Designing a nanobody against FtsK

The site on the DNA translocase FtsK from Bacillota posed a mixed chemical problem. A strand offered backbone hydrogen bonds among small, mostly nonpolar side chains, a nearby helix carried an acidic group, and an N-terminal loop mingled aromatic rings with positive charges.

The target sequence was: MFIFFKRRFWNSGILDETFKSFCIGANVESAVVGTSITKYEIKLATGTKVSRVVNLSDDLALALAAKDTRIEAPIPGKSLVGVDIPNA

The starting nanobody was: EVQLVESGGGLVQPGGSLRLSCTTSTSISSLEEIGWYRQAPGKQRELVASIINNYILVYADSMKGRFTISRDNARNTVFLEMNNLTTEDTAVYYCNALLEISPHYGLDYWGQGTQVTVSS

Folding the sequences together gives this model.
Amino acid sequence: MFIFFKRRFWNSGILDETFKSFCIGANVESAVVGTSITKYEIKLATGTKVSRVVNLSDDLALALAAKDTRIEAPIPGKSLVGVDIPNA
Amino acid sequence: EVQLVESGGGLVQPGGSLRLSCTTSTSISSLEEIGWYRQAPGKQRELVASIINNYILVYADSMKGRFTISRDNARNTVFLEMNNLTTEDTAVYYCNALLEISPHYGLDYWGQGTQVTVSS
């Protein structure tokens, strides 16, 4: 029996497709689920500038249908960019 | 149909460690999601850790750093390494898999669960 199911981590797919559509060498590596927000940790391909991801903030908010996204670039101590998205 | 069998639960003292295993009847690489949830008495089932699209590691914030999810594709097995356990980690731990049929439809599978009890 098929179950209609909203994917719990739908946002990771949206992020990766957005990066691909803007030809940015970046992908979601991991996610940390908190009580009110989920932090997606984005790995950048060698040679990809952090500023390219930061400059996508409006496009990411549009693609995610989210108004309260925050970008942390870089995450202290990591070669990753953080994107905080409110939980539904 | 995907069958999931958990093992490795038991009684452990605070500060101790356990490794849970989940063996699947199908290839892990064919699953949209495979991972671990838990349910403590009187509480809702909650995410512990999961592997998404074969490469994205997801953790509940309260468990990151103490718990590690991993897999052995050759043996169709997913592991949960649990370290520095406290009594708040006492729960039934369930293996969960999602087989995606289309972008918005999937088959959701659960194991029967394995009890983890943290007590002095």

All structures and outcomes here were computed from models of the interface rather than measured. Residues are numbered sequentially along each chain, without an antibody numbering scheme, and every mutation was in the binder.

In the starting model, binder Leu57, Tyr59 and Asp61, in and just beyond CDR2, paired their backbones with target Glu29, Ala31 and Val33. The binder's CDR1 glutamates formed salt bridges with target Arg7 and Arg8, while CDR3 lay against the aromatic residues of the target loop.

The first step changed Tyr55 to Asn and Val58 to Ile in CDR2, and Tyr105 to Val in CDR3. Tyr55 had hydrogen-bonded to target Asp16, Val58 had rested on target Phe9 and Ala31, and Tyr105 on target Phe4. The variant came out behind the starting design in the prediction. It could not be placed reliably on the target, so there were no contacts to show which mutation was responsible.

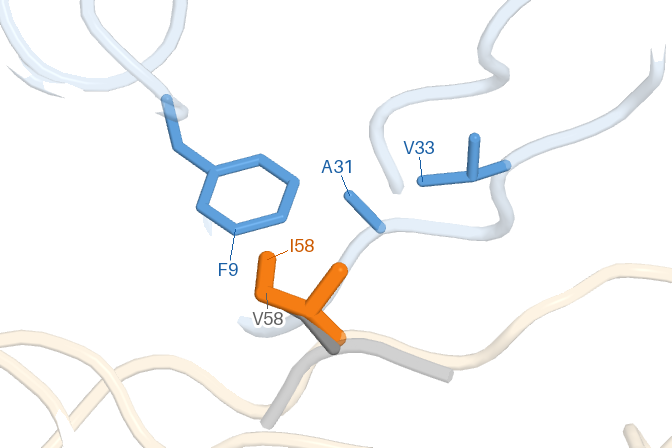
Val58 to Ile is shown with target Phe9, Ala31 and Val33, with the old side chain gray, the new one orange and the target residues blue. Throughout, dashed lines are the polar contacts of just the one model drawn; the text counts only contacts that most of the models share.

The second step changed only Tyr55 to Arg, replacing the hydroxyl that bonded to target Asp16. This came out far ahead in the prediction and became the running best. Arg55 formed a salt bridge with Asp16 and a hydrogen bond to the backbone of target Val28. Its long side chain, ending in a charged group with several donors, probably suited the site because it could engage helix and strand together. Contacts with the target loop also rearranged, and binder Val58 no longer touched target Phe9.

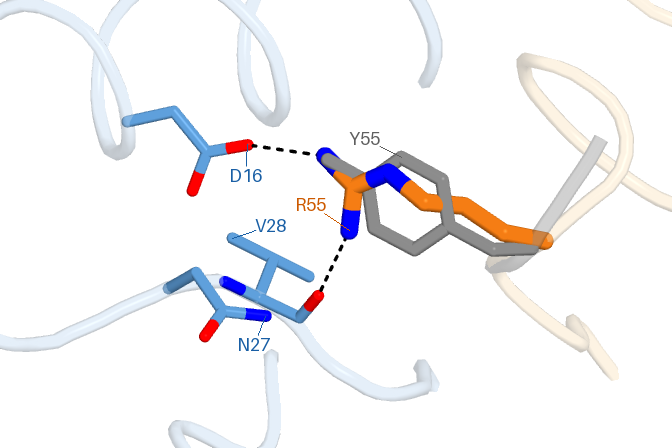
Tyr55 to Arg is shown with target Asp16, Asn27 and Val28.

Next came Val58 to Met and Leu107 to Ser. The valine had sat against target Ala31, while the CDR3 leucine only grazed target Met1 and Phe2. The prediction put the pair far behind the running best. Met58 reached target Phe9 and Val33 as well as Ala31, and Ser107 remained marginal. A longer side chain at 58 may have crowded the paired strands despite touching more of the target, although its effect was not separated from that of the serine.

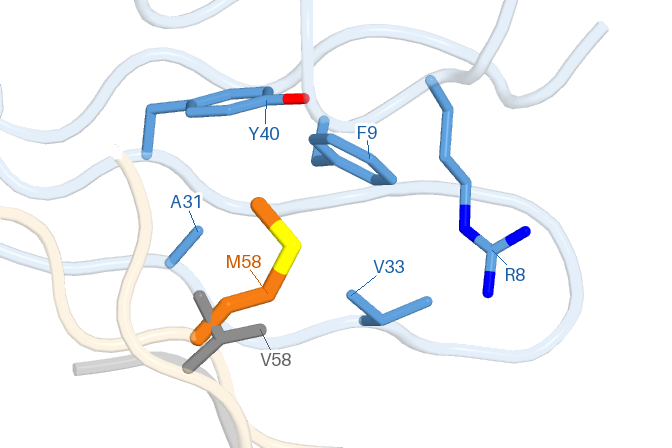
Val58 to Met is shown among target Arg8, Phe9, Ala31, Val33 and Tyr40.

The fourth step combined Leu57 to Pro, Tyr59 to Asn and Leu98 to His. In the running best, the backbone of Leu57 bonded to target Ala31 and that of Tyr59 to target Ala31 and Val33, while Leu98 in CDR3 leaned on target Lys6 and Phe9. The combination came out ahead in the prediction, and all three mutations were carried forward.

Those backbone bonds survived, Pro57 added packing against target Ser30, and His98 stayed against target Lys6. Proline has no amide hydrogen to donate, but its carbonyl can still accept a bond, and its ring may have steadied this stretch of CDR2. The credit, however, belonged to the three mutations together.

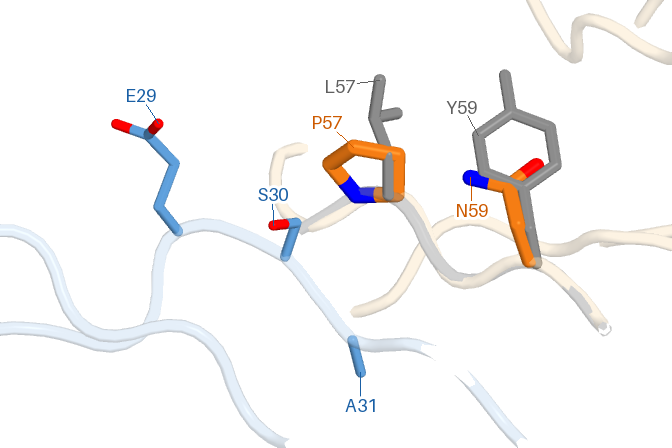
Tyr59 to Asn and Leu57 to Pro are shown beside target Glu29, Ser30 and Ala31.

Glu100 to Gln then removed a charge from a CDR3 residue that lay against target Phe9 and Trp10 and hydrogen-bonded to the latter. The result was about level in the prediction, and the running best stood. Gln100 kept only the Phe9 contact, and binder His104 lost its packing on the target loop, suggesting that these interactions contributed little overall.

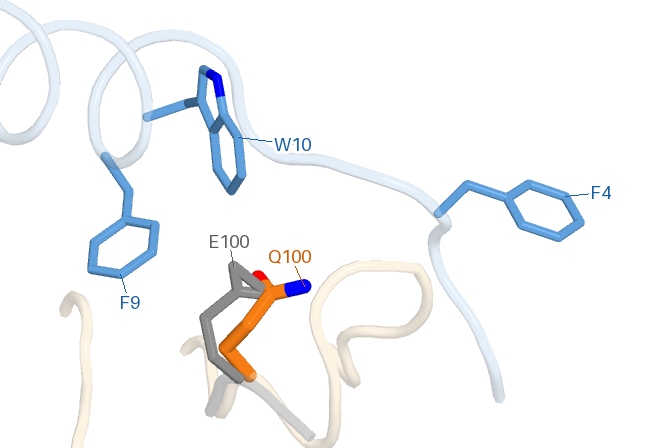
Glu100 to Gln is shown with target Phe4, Phe9 and Trp10.

The sixth step paired Tyr105 to Phe with Asp108 to Ser, both in CDR3. Tyr105 had touched target Ile3, and Asp108 had made a backbone bond with target Phe2 while resting on target Phe4. The prediction scarcely separated this variant from the running best, and it was not kept. Neither new residue held a steady contact, so the hold on the target's extreme N terminus appeared dispensable.

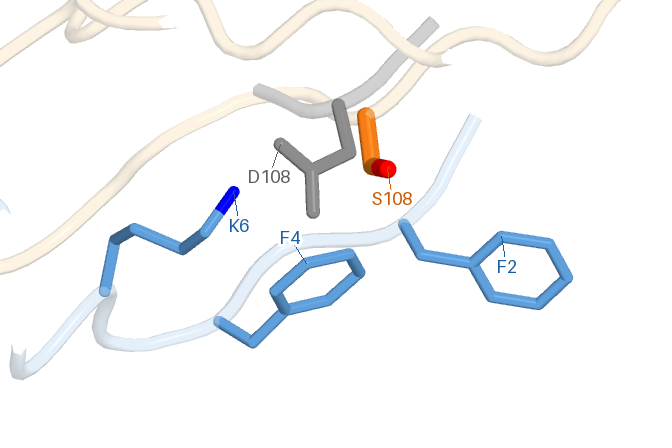
Asp108 to Ser is shown with target Phe2, Phe4 and Lys6.

Pro57 to Lys was then tried with Tyr105 to Leu. The proline had packed against target Ser30 and bonded to the backbone of target Ala31, and the tyrosine had met target Ile3. This variant fell far behind in the prediction and gave no trustworthy placement on the target. Since position 105 had just lost its contact without penalty, the change within the paired strand was the likelier cause, though an effect of the leucine could not be excluded.

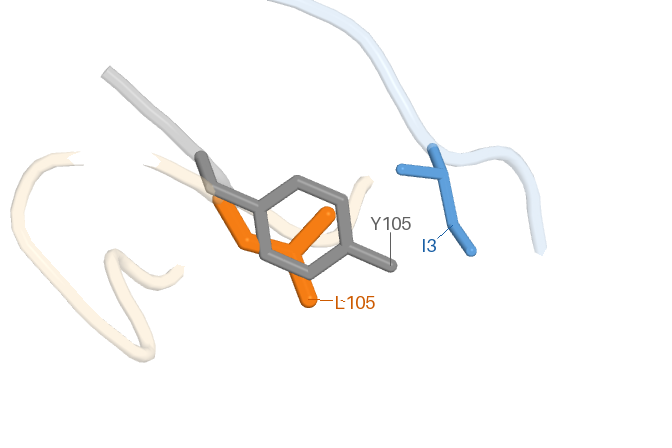
Tyr105 to Leu is shown near target Ile3, with the variant laid onto the earlier design's pose.

The eighth step changed His98 to Arg, where the histidine had lain against target Lys6. It came out roughly even in the prediction, so His98 stayed. Arg98 packed against target Phe5 instead, while binder Glu33 and Asn96 lost their polar contacts with Lys6. The target loop seemed able to settle in different arrangements of similar merit.

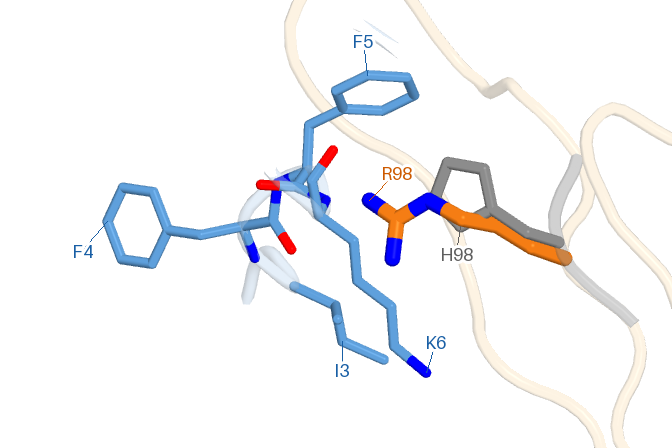
His98 to Arg is shown with target Ile3, Phe4, Phe5 and Lys6.

His104 to Val replaced a CDR3 ring that touched target Phe5 and Trp10. The prediction placed it neither ahead nor behind, and the running best was unchanged. Val104 found no lasting partner, which agreed with the earlier suggestion that packing from this position mattered little.

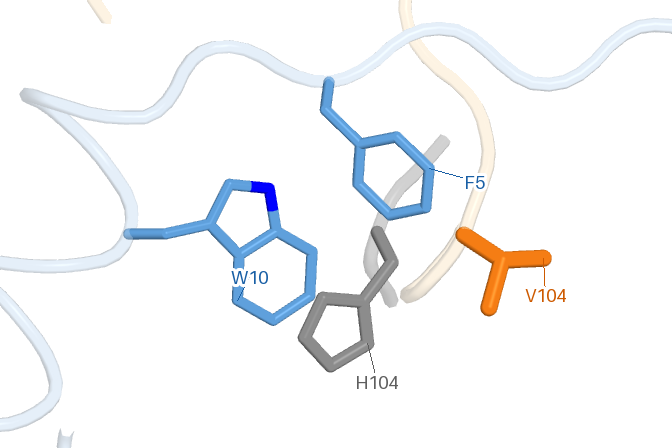
His104 to Val is shown with target Phe5 and Trp10.

The tenth step changed Leu107 to Met and Asp108 to Tyr. Leu107 had contacted target Met1 and Ile3, and Asp108 had its backbone bond to target Phe2 and its packing on target Phe4. In the prediction the pair about tied with the running best, and neither mutation was retained. Met107 had no stable contact, Tyr108 lay against target Lys6, and binder His98 picked up target Phe9. One set of loop contacts had apparently been traded for a comparable one.

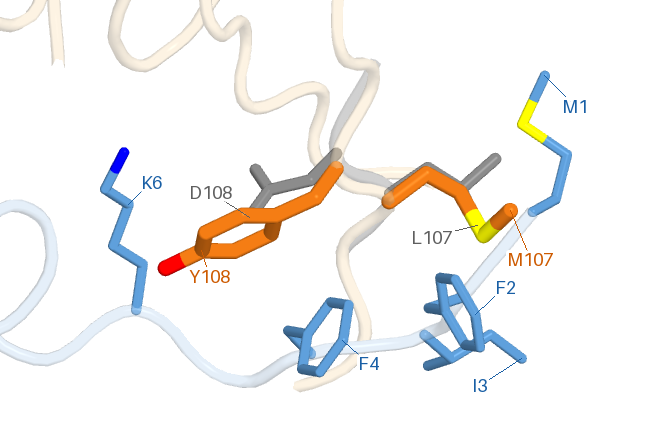
Asp108 to Tyr and Leu107 to Met are shown with target Met1, Phe2, Ile3, Phe4 and Lys6.

Ser102 to Gly removed a CDR3 side chain that had no consistent contact with the target. The predicted standing hardly moved, and serine was kept. Gly102 only brushed target Trp10, so there was probably little at the interface to gain or lose.

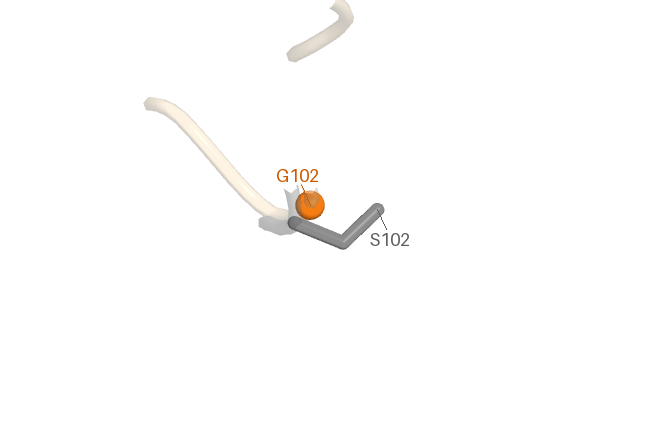
Ser102 to Gly is shown with no target residue close enough to be drawn.

The twelfth step brought together Val58 to Trp, Asn96 to Tyr and Glu100 to Val. Val58 had rested on target Ala31, Asn96 in CDR3 had hydrogen-bonded to target Lys6, and Glu100 had engaged target Phe9 and Trp10. The variant came out far behind in the prediction. Trp58 spread across target Arg8, Phe9, Ala31, Val33 and Tyr40, while Tyr96 and Val100 held no steady contacts. Bulk at 58 was again a plausible culprit, but the lost polar interactions could also have contributed.

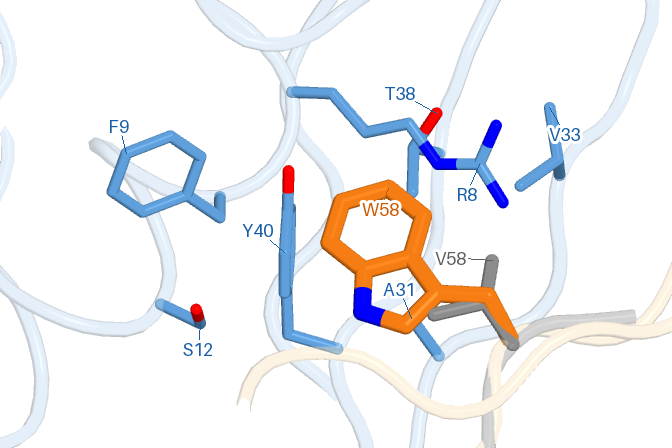
Val58 to Trp is shown among target Arg8, Phe9, Ser12, Ala31, Val33, Thr38 and Tyr40.

Ile52 to Val and Asn53 to Ser shortened two neighboring CDR2 side chains. Ile52 had packed against target Arg8 and Phe9, and Asn53 had only just reached Phe9. The prediction put this pair ahead, and it became the running best. Val52 now lay against target Trp10, while Ser53 had no regular partner. Binder His104 left the target loop, and binder Glu33 gave up target Lys6, engaging target Arg7 and Trp10 in the new model. The smaller side chains may have made room for the tryptophan against CDR2, although neither was tested alone.

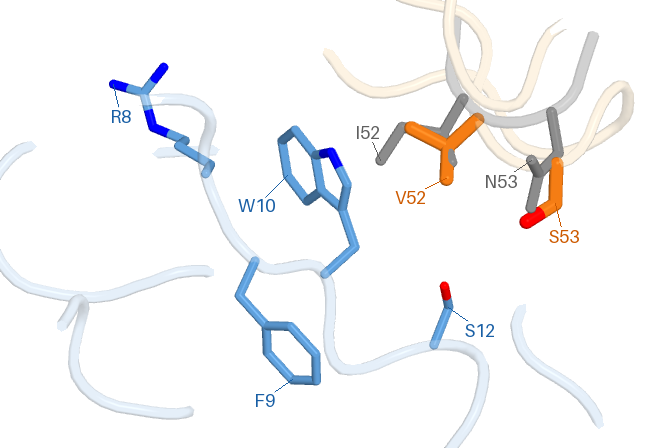
Ile52 to Val and Asn53 to Ser are shown with target Arg8, Phe9, Trp10 and Ser12.

On that background, Asn59 to Arg altered a residue whose backbone bonded to target Ala31 and Val33. It came out about level in the prediction and was not adopted. Arg59 preserved the bonds, packed against target Val32 and formed a salt bridge with target Glu41, but it also approached the positive charge of target Lys78. Attraction and repulsion may have canceled, or the backbone may simply have done most of the work here.

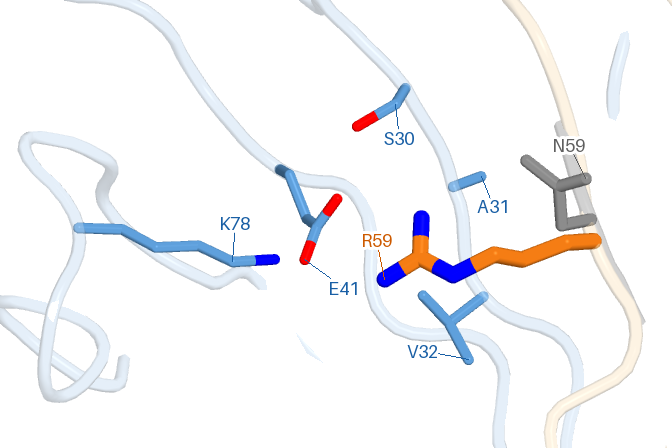
Asn59 to Arg is shown with target Ser30, Ala31, Val32, Glu41 and Lys78.

The fifteenth step combined Val52 to Trp, Val58 to Phe and His98 to Gln. Both valines had touched target Trp10, Val58 also met target Ala31, and His98 had packed against and hydrogen-bonded to target Arg7. The prediction left this design far behind the running best. The binder shifted on the target, with Trp52 against target Phe9, Phe58 against target Arg8, Ala31, Val33 and Tyr40, and Gln98 hardly reaching target Lys6. Binder Arg55 lost its bond to the backbone of target Val28. The two large rings probably displaced CDR2, though the change at 98 could have shared the blame.

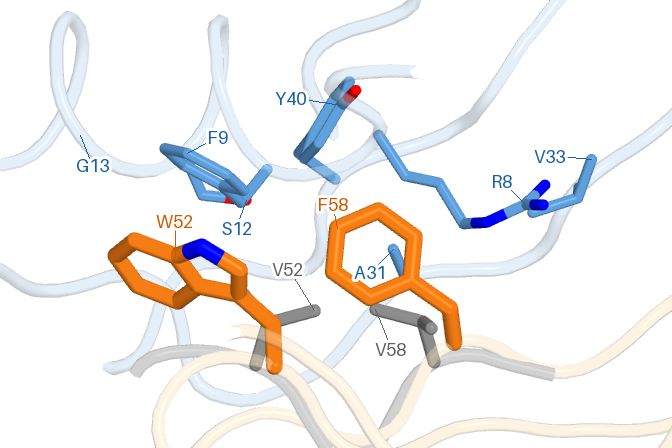
Val58 to Phe and Val52 to Trp are shown with target residues including Arg8, Phe9, Ala31, Val33 and Tyr40.

Glu33 to Leu and Arg55 to Ser each replaced a charged residue. Glu33 in CDR1 had formed a salt bridge with target Arg7 and had both packed against and hydrogen-bonded to target Trp10, while Arg55 had linked target Asp16 and Val28. Together they came out far behind in the prediction. Ser55 made no steady contact, Leu33 lay against target Phe5 and Phe9, and the binder moved, bringing framework residues onto target Phe2. The new nonpolar contacts apparently could not replace the charge pairs that had helped position it.

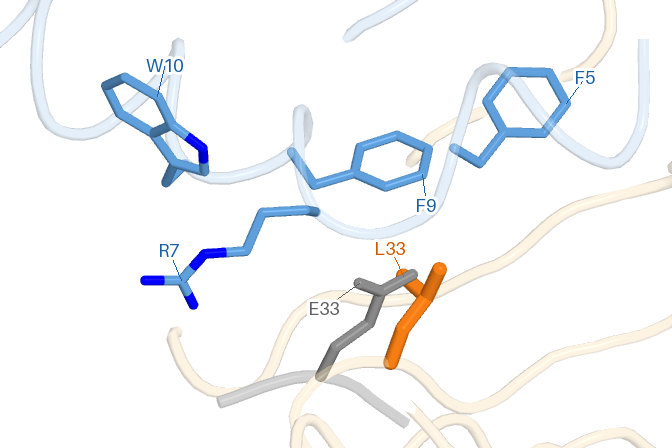
Glu33 to Leu is shown with target Phe5, Arg7, Phe9 and Trp10.

The best design overall was the one from the thirteenth step, carrying Ile52 to Val, Asn53 to Ser, Tyr55 to Arg, Leu57 to Pro, Tyr59 to Asn and Leu98 to His. It came out far ahead of the start in the prediction, with a confidently modeled interface.

Its sequence was: EVQLVESGGGLVQPGGSLRLSCTTSTSISSLEEIGWYRQAPGKQRELVASIVSNRIPVNADSMKGRFTISRDNARNTVFLEMNNLTTEDTAVYYCNAHLEISPHYGLDYWGQGTQVTVSS

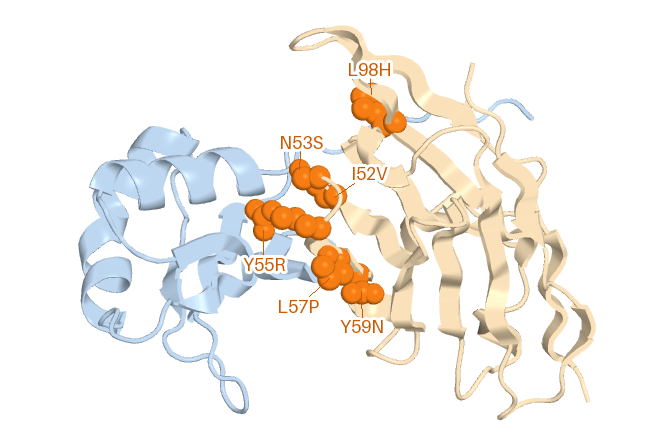
The whole final complex is shown with the target pale blue, the binder pale orange and the side chains that differ from the start as orange spheres.

The predictions favored a binder that paired with the target strand through the backbones of positions 57, 59 and 61, with Arg55 reaching target Asp16 and Val28. That arginine was the only mutation shown to help on its own. Around it they favored compact side chains, with proline at 57, valines at 52 and 58 against target Trp10, and serine at 53, although this evidence came from combined mutations. Position 59 accepted either asparagine or arginine. Facing the target loop, the favored design placed acidic Glu33 and Asp108 and polar Asn96 and His98 around target Arg7, and framework Tyr37 and Trp110 against target Phe5.

The predictions disfavored every variant that enlarged Val58, along with the one that put lysine at 57 and the one that removed the charges at 33 and 55. Mutations confined to CDR3 made little difference. For this target, they favored preserving the close fit of CDR2 and its complementary charge over adding bulk to touch more surface.